# Mutating an antibody Fv against an Alkalimonas response regulator receiver domain

The target is a response regulator receiver domain-containing protein from Alkalimonas.

Target sequence: MTTARVLLLDDDSYMLNAYQRMLRAAPYPCHFEQSCSQARQFLAEHPTELLLIDYLMPEQNGLDFCKGQSAWAMATRCYLLSGMETTSEMQQAVTQGLIQGILTKPITKAELLAFLHQQLS

Starting Fv, numbered sequentially along each chain: VH: EVQLVESGGGLVQPGGSLRLSCAASGFTLDVLPIHWVRQAPGKGLEWVASILALDGDTSYADSVKGRFTISADTSKNTAYLQMNSLRAEDTAVYYCARQGLSVPGGVPLPGGIAYWGQGTLVTVSS VL: DIQMTQSPSSLSASVGDRVTITCRASQSIYRYLAWYQQKPGKAPKLLIYSTSNLQSGVPSRFSGSRSGTDFTLTISSLQPEDFATYYCQQDLDDPHTFGQGTKVEIK

Predicted starting complex, target first:
Amino acid sequence: MTTARVLLLDDDSYMLNAYQRMLRAAPYPCHFEQSCSQARQFLAEHPTELLLIDYLMPEQNGLDFCKGQSAWAMATRCYLLSGMETTSEMQQAVTQGLIQGILTKPITKAELLAFLHQQLS
Amino acid sequence: EVQLVESGGGLVQPGGSLRLSCAASGFTLDVLPIHWVRQAPGKGLEWVASILALDGDTSYADSVKGRFTISADTSKNTAYLQMNSLRAEDTAVYYCARQGLSVPGGVPLPGGIAYWGQGTLVTVSS
Amino acid sequence: DIQMTQSPSSLSASVGDRVTITCRASQSIYRYLAWYQQKPGKAPKLLIYSTSNLQSGVPSRFSGSRSGTDFTLTISSLQPEDFATYYCQQDLDDPHTFGQGTKVEIK
Repeated sequence: MTTARVLLLDDDSYMLNAYQRMLRAAPYPCHFEQSCSQARQFLAEHPTELLLIDYLMPEQNGLDFCKGQSAWAMATRCYLLSGMETTSEMQQAVTQGLIQGILTKPITKAELLAFLHQQLS
Repeated sequence: EVQLVESGGGLVQPGGSLRLSCAASGFTLDVLPIHWVRQAPGKGLEWVASILALDGDTSYADSVKGRFTISADTSKNTAYLQMNSLRAEDTAVYYCARQGLSVPGGVPLPGGIAYWGQGTLVTVSS
Repeated sequence: DIQMTQSPSSLSASVGDRVTITCRASQSIYRYLAWYQQKPGKAPKLLIYSTSNLQSGVPSRFSGSRSGTDFTLTISSLQPEDFATYYCQQDLDDPHTFGQGTKVEIK
């Protein structure tokens, strides 16, 4: 049974395509979703170790998604992808353990691969 | 303790070839880029090439494209720079260097070229 | 290619002076700017990565900042061991270009 160890959620298809190219040779199964509803469905059906989620999304911002997931989800570790300055709400969520951290956009291929290797090895 | 040791420099005639080696210890060549950076006598630093050993992704400065090839042998934990069709302007100290890992705000990300070898001199002269 | 224009090319300063070196990128490079120090006969040493993050073991008198495409390295109180050549480098996109360097000399 092949399952994803990583879910990347971003509503921007250009960003998801870029992530797919960056992670083409990654030694970890990665799954990609464009909507919060599809991501929830995936997480409900598949154990997932790591969620990378874009902050600014139309359905629900990534921080609120992660807060809701901690109420229902198994031990999925959430990291927020943000092009914005870190807000006090984001910092508070890290301190409370609701998200594990914040990755600053833009992110290079080398940064993304090194981060995933650190998190999954 | 990350260490990088270059070897293979020397005197070579124009049009000749040399292969530089960079033996790495204290880390595995995999997910962090390895770079070659050169410095001509009395001049500044020039980035030459990089490789990401995980997927073999390489890139080169325009001044060396088609003449130089960067590679890595993960079983020997060693990176290489094959230099062909050498020119006088290739005369320089060649540094092997590695991208660092840093933990800004608790998230480990690659950060700068943190580790440098001692350099190996390549002289291209008739 | 992204050009990095570093200024000044050299400067003279006394121990205790505040020293500022600037580097301008020809296009946006976001946070992807590093500063290196190099002494004669030695390999470069990373000082600052990602614009303003101090590398481990580097004294706090070194700092980095950004305004748009202009990047600044500041030494708040110059020490005898700080007389060296300083380089900026962008590491957003290939080729990972260096500035031409700034030599800091004793006055």

All structures and outcomes here are computed predictions, not laboratory measurements.

## Design 1: VH positions 30, 107 and 110

Histidine in place of VH Asp30, with tryptophan in place of both VH Val107 and VH Pro110, is expected to hurt badly. Asp30, in CDR-H1, has no stable contact to lose. In CDR-H3, however, Val107 rests on target Leu103 and Phe115, and Pro110 on target Glu111 and Ala114. The mutant yields no reliable binding pose, perhaps because these sites cannot accommodate indole rings. The starting Fv remains the incumbent, the best design so far.

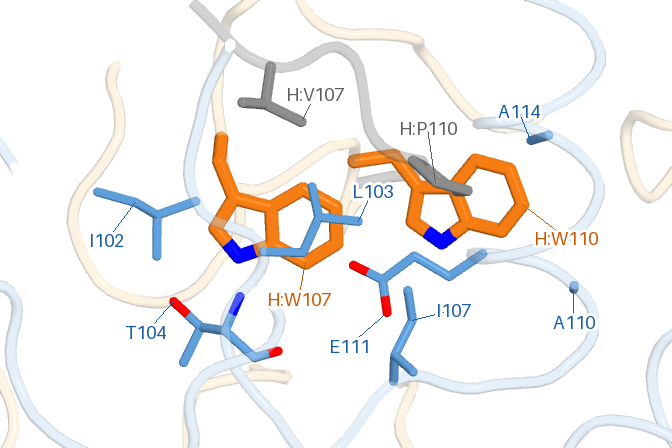
Tryptophans at VH 107 and 110 near target Leu103, Glu111 and Ala114, with old side chains gray, new ones orange and target residues blue. Each close-up shows one of several predicted models, with close polar atoms joined by dashes; only those that persist from model to model count as bonds in the text.

## Design 2: VH positions 32, 52 and 103

Tyrosine in place of VH Leu32, isoleucine in place of VH Leu52 and phenylalanine in place of VH Val103 are together expected to help. In CDR-H3, Val103 has no steady partner, whereas Phe103 reaches Ala114, Phe115 and Gln118 on a target helix. In CDR-H2, Leu52 only grazes target Lys109 and Leu113, while Ile52 settles against target Ala110 and Leu113. Tyr32, in CDR-H1, makes no lasting contact.

Nearby, VH Pro108 trades target Gln118 for Leu103, Glu111 and Phe115. Fuller burial of nonpolar surface plausibly explains the gain, though no single mutation can be credited. All three pass into the new incumbent.

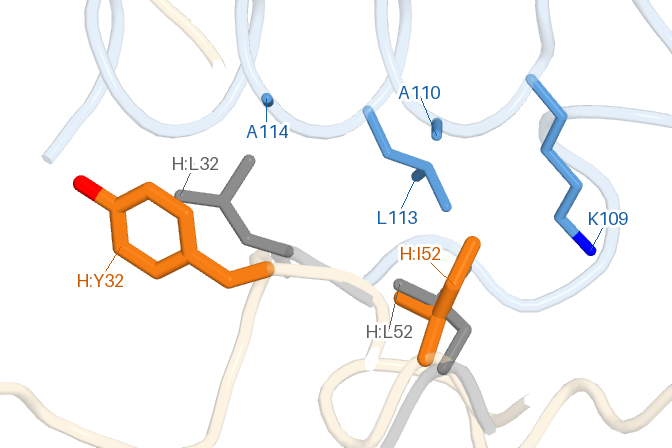
Isoleucine at VH 52 and tyrosine at VH 32, with target Lys109, Ala110, Leu113 and Ala114.

## Design 3: VH positions 52 and 106, VL position 30

This design has methionine in place of VH Ile52, phenylalanine in place of VH Gly106 and methionine in place of VL Tyr30, and it is expected to hurt severely. In the incumbent, Ile52 covers target Ala110 and Leu113, and Tyr30 of CDR-L1 lies against target Pro106. Gly106, in CDR-H3, skims target Tyr79, Phe115, Gln118 and Gln119, which may leave little room for a ring. The mutant cannot be placed with confidence, so the cause stays uncertain. The incumbent stands.

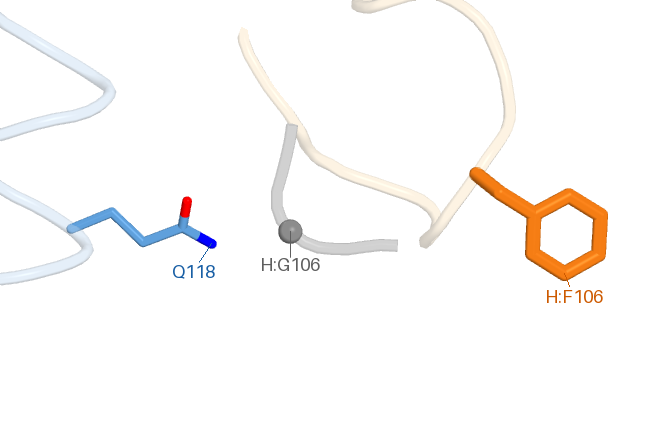
Phenylalanine at VH 106 beside target Gln118, with the mutant overlaid on the incumbent's pose.

## Design 4: VH positions 55, 108 and 110

Tyrosine in place of VH Asp55, methionine in place of VH Pro108 and tyrosine in place of VH Pro110 are expected to hurt greatly. In CDR-H2, Tyr55 keeps target Ala25 and adds Leu113, but gives up the aspartate's salt bridge to target Lys109. Met108 keeps the proline's partners and adds a main-chain hydrogen bond with target Ile102. Tyr110 spreads from target Glu111 onto Ala110 and Ala114.

The pose shifts, however, separating VH Leu54 from target Pro27, VH Phe103 from target Ala114, and VH Val107 from target Leu103. The new contacts apparently do not repay these losses, and the mutations are dropped.

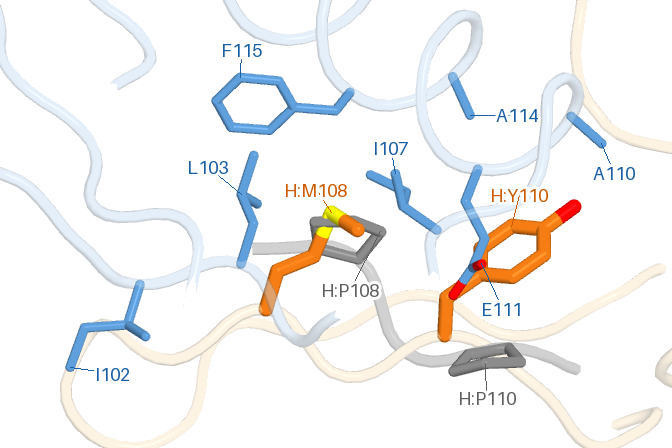
Methionine at VH 108 and tyrosine at VH 110, with target Ile102, Leu103, Glu111, Ala114 and Phe115.

## Design 5: VH position 57

Lysine in place of VH Asp57 is expected to hurt. This CDR-H2 aspartate forms a salt bridge with target Lys109. The lysine still touches that residue, but now sets one positive charge beside another, which probably explains the decline. Asp57 is retained.

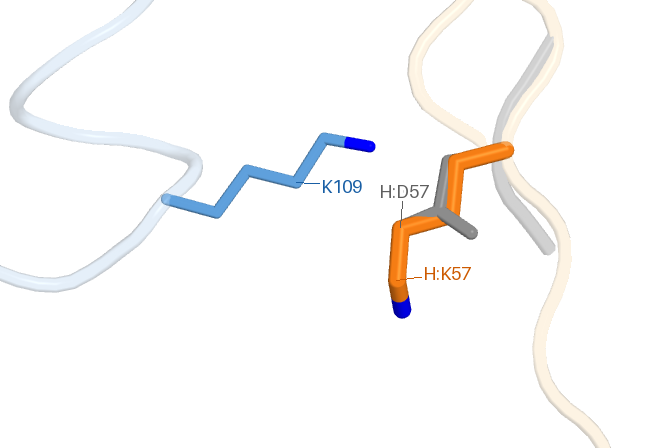
Lysine at VH 57 next to target Lys109.

## Design 6: VL position 31

With isoleucine in place of VL Arg31, the change is expected to hurt a great deal. The CDR-L1 arginine hydrogen-bonds to the backbone of target Pro106 and pairs with the charge of target Glu111. Short and nonpolar, isoleucine can do neither and holds no steady contact. VH Val31 also loses target Leu113. The arginine appears to be a polar anchor, and it stays.

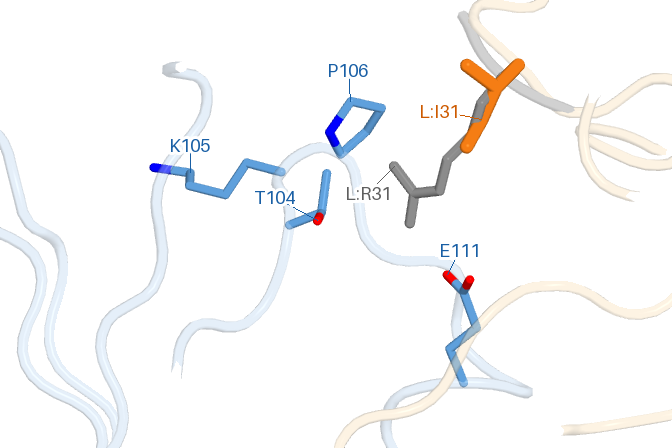
Isoleucine at VL 31, with target Thr104, Pro106 and Glu111.

## Design 7: VH positions 31, 54 and 110

Isoleucine in place of VH Val31, glutamine in place of VH Leu54 and tyrosine in place of VH Pro110 are jointly expected to hurt substantially. In CDR-H1, Ile31 keeps target Ala114 and His117 but loses Leu113. In CDR-H2, polar Gln54 only brushes target Pro27, on which the leucine rests. Tyr110 adds target Ala110 to its Glu111 contact, while VH Phe103 loses target Phe115. Poorer hydrophobic packing is a likely cause, though the mutations cannot be separated. None is kept.

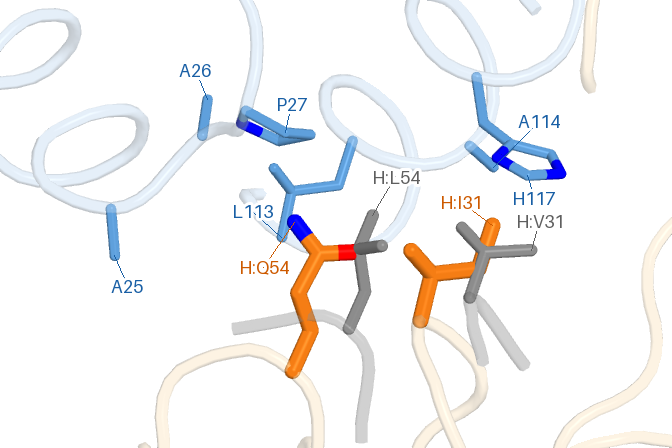
Isoleucine at VH 31 and glutamine at VH 54, with target Pro27, Leu113, Ala114 and His117.

## Design 8: VH positions 30, 55 and 105

Combining leucine in place of VH Asp30, alanine in place of VH Asp55 and threonine in place of VH Gly105 is expected to hurt sharply. Leu30 loses the aspartate's faint contact with target His117, and position 105 in CDR-H3 has no stable partner before or after. Ala55 loosens its hold on target Ala25 and cannot form the salt bridge to target Lys109. That is the most visible loss, although replacing glycine might also strain the loop. The incumbent is unchanged.

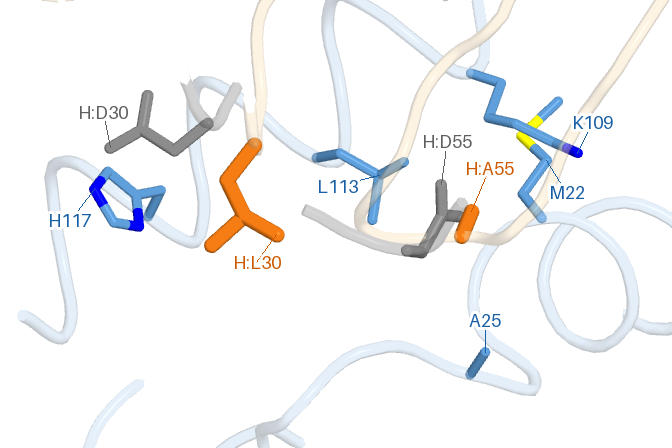
Alanine at VH 55 and leucine at VH 30, with target Ala25, Lys109, Leu113 and His117.

## Design 9: VH position 108

On its own, isoleucine in place of VH Pro108 is expected to hurt. It keeps target Leu103 and Phe115 and gains a main-chain hydrogen bond with target Ile102, but leaves target Glu111. As in design 4, VH Phe103 loses target Ala114 and VH Val107 loses target Leu103. Proline's rigid ring may therefore hold CDR-H3 in a shape that suits its neighbors. Pro108 remains.

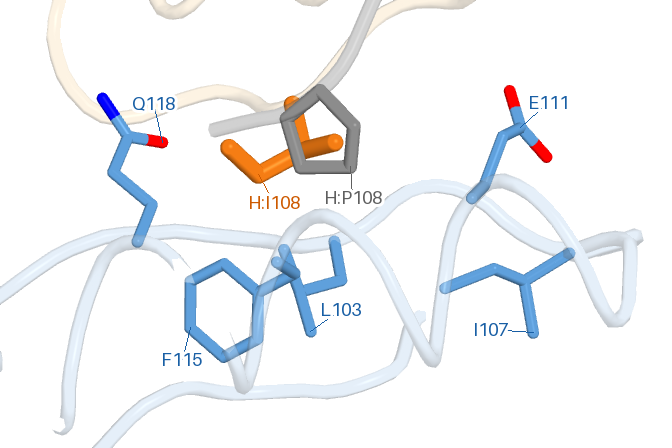
Isoleucine at VH 108, with target Leu103, Glu111 and Phe115.

## Design 10: VH positions 55, 57 and 107

Threonine in place of VH Asp55, glycine in place of VH Asp57 and tryptophan in place of VH Val107 are expected to hurt heavily. The mutations remove the CDR-H2 carboxylates that pair with target Lys109, and put a large ring where valine meets the target's strand residues Tyr79 and Leu103. No dependable pose emerges. Lost charge pairing, crowding or both could be responsible, and the incumbent holds.

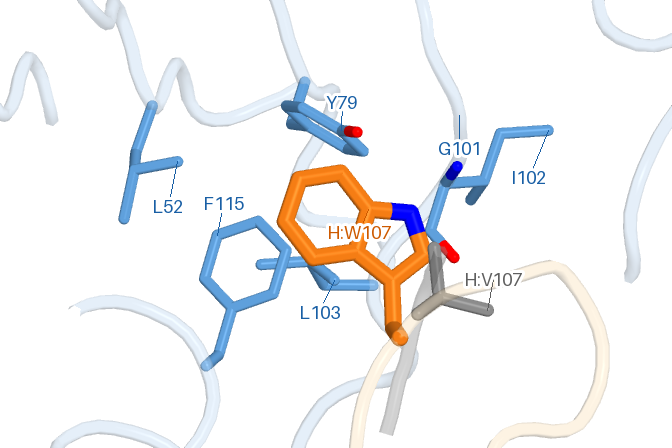
Tryptophan at VH 107, overlaid on the incumbent's pose, near target Tyr79, Leu103 and Phe115.

## Design 11: VH position 101

Isoleucine in place of VH Leu101 is expected to help. The CDR-H3 leucine makes only glancing contact with target Ala110, Glu111 and Ala114, whereas isoleucine sits firmly on Ala110. The two side chains are isomers, so the gain probably comes from shape, with branching nearer the backbone suiting this spot on the helix. This design becomes the incumbent.

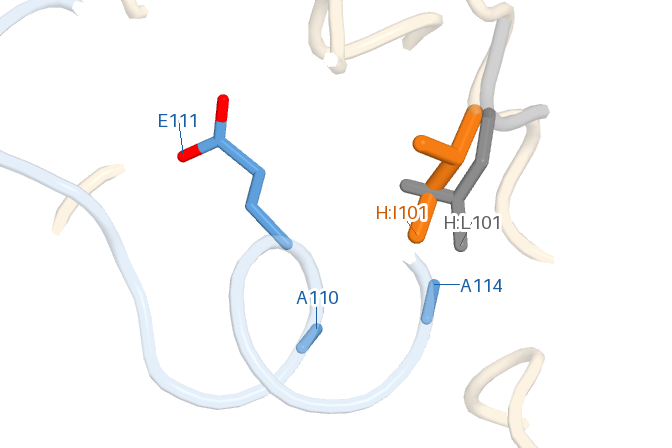
Isoleucine at VH 101, with target Ala110, Glu111 and Ala114.

## Design 12: VL position 91

Arginine in place of VL Asp91 is expected to hurt. The CDR-L3 aspartate lightly touches target Thr108, and the arginine finds no steady partner. Elsewhere, VH Ile101 moves from target Ala110 to Ala114, VH Val31 loses target Ala114, and VH Leu54 loses target Pro27. The effect may be indirect, since the local contacts do not explain it. Asp91 is kept.

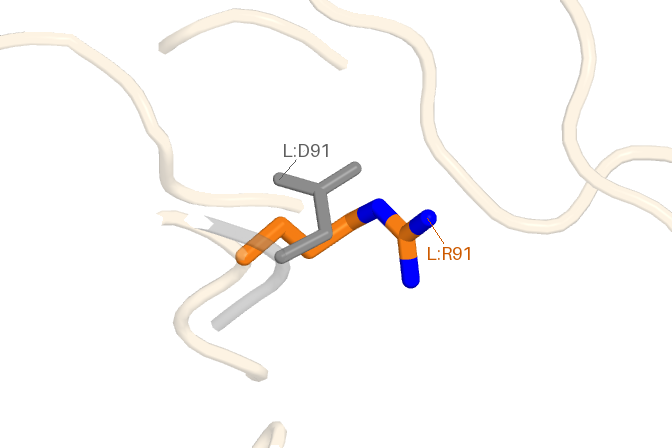
Arginine at VL 91, with no target residue near enough to be drawn.

## Design 13: VH position 110

Leucine in place of VH Pro110 is expected to help. Both residues lie against target Glu111, but leucine also hydrogen-bonds to it through the backbone, presumably using the amide hydrogen that proline lacks. VH Asp55 gains target Leu113, and VH Ile101 gains target Ala114. Tryptophan and tyrosine also have that hydrogen, so their poor showing in earlier designs may reflect their bulk or the accompanying mutations. Leu110 joins the incumbent.

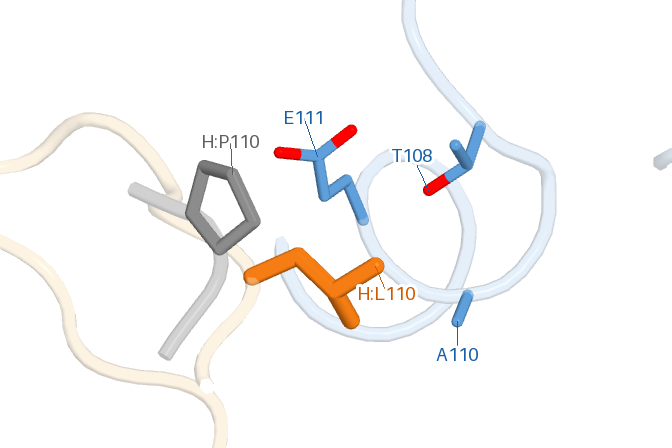
Leucine at VH 110, with target Thr108, Ala110 and Glu111.

## Design 14: VH position 54

Serine in place of VH Leu54 is expected to hurt. The leucine spans target Pro27, Leu113 and His117, where a loop meets the helix, but small, polar serine holds none of them. VH Asp55 also loses target Leu113, and VH Ile52 moves from target Ala110 to Leu113. Like the glutamine of design 7, this suggests that the site needs nonpolar bulk. The incumbent keeps Leu54.

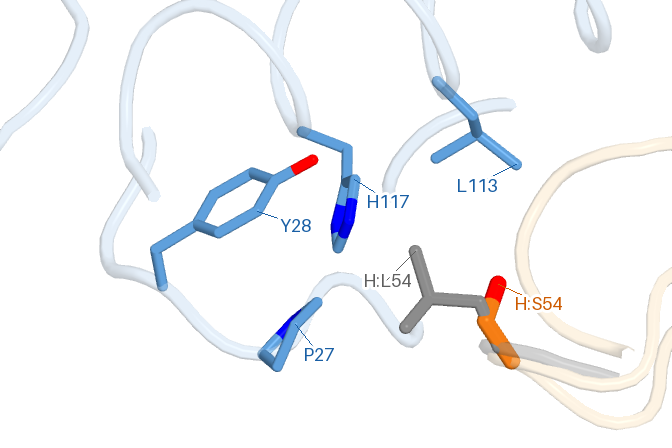
Serine at VH 54, with target Pro27, Leu113 and His117.

## What the target asks of a binder

Design 13 is the best overall. It carries VH Tyr32, Ile52, Ile101, Phe103 and Leu110 with an unchanged VL. Its interface is confidently modelled, and it is predicted to be far better than the starting Fv.

Final sequence: VH: EVQLVESGGGLVQPGGSLRLSCAASGFTLDVYPIHWVRQAPGKGLEWVASIIALDGDTSYADSVKGRFTISADTSKNTAYLQMNSLRAEDTAVYYCARQGISFPGGVPLLGGIAYWGQGTLVTVSS VL: DIQMTQSPSSLSASVGDRVTITCRASQSIYRYLAWYQQKPGKAPKLLIYSTSNLQSGVPSRFSGSRSGTDFTLTISSLQPEDFATYYCQQDLDDPHTFGQGTKVEIK

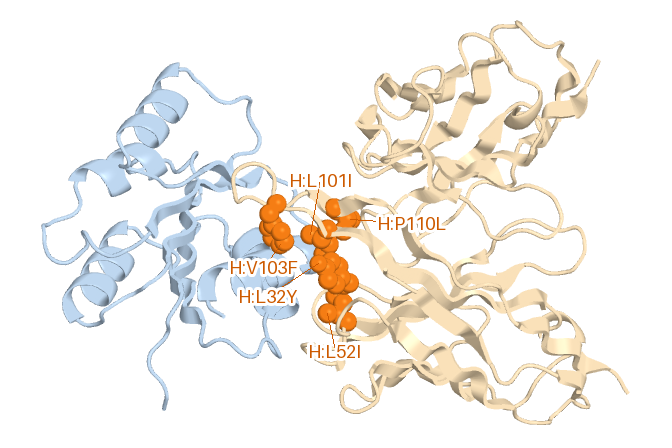
The final complex, with the target pale blue, the binder pale orange and side chains that differ from the start as orange spheres.

The predictions favor close nonpolar packing along the target helix at Ala110, Leu113, Ala114 and Phe115. This comes from aliphatic side chains at VH 31, 52, 54 and 101 and an aromatic ring at VH 103, while compact VH Val107 and rigid VH Pro108 cover target Leu103.

They also favor complementary charges. Target Lys109 is met by aspartates at VH 55 and 57. Target Glu111 is met by VL Arg31, with hydrogen bonds from VL Tyr32 and the backbone of VH Leu110.

The changes to avoid are breaking these charge pairs, making VH 54 polar, replacing VH Pro108 and placing arginine at VL 91. Large rings at VH 106, 107 and 110 also look unfavorable, although they appear only alongside other mutations.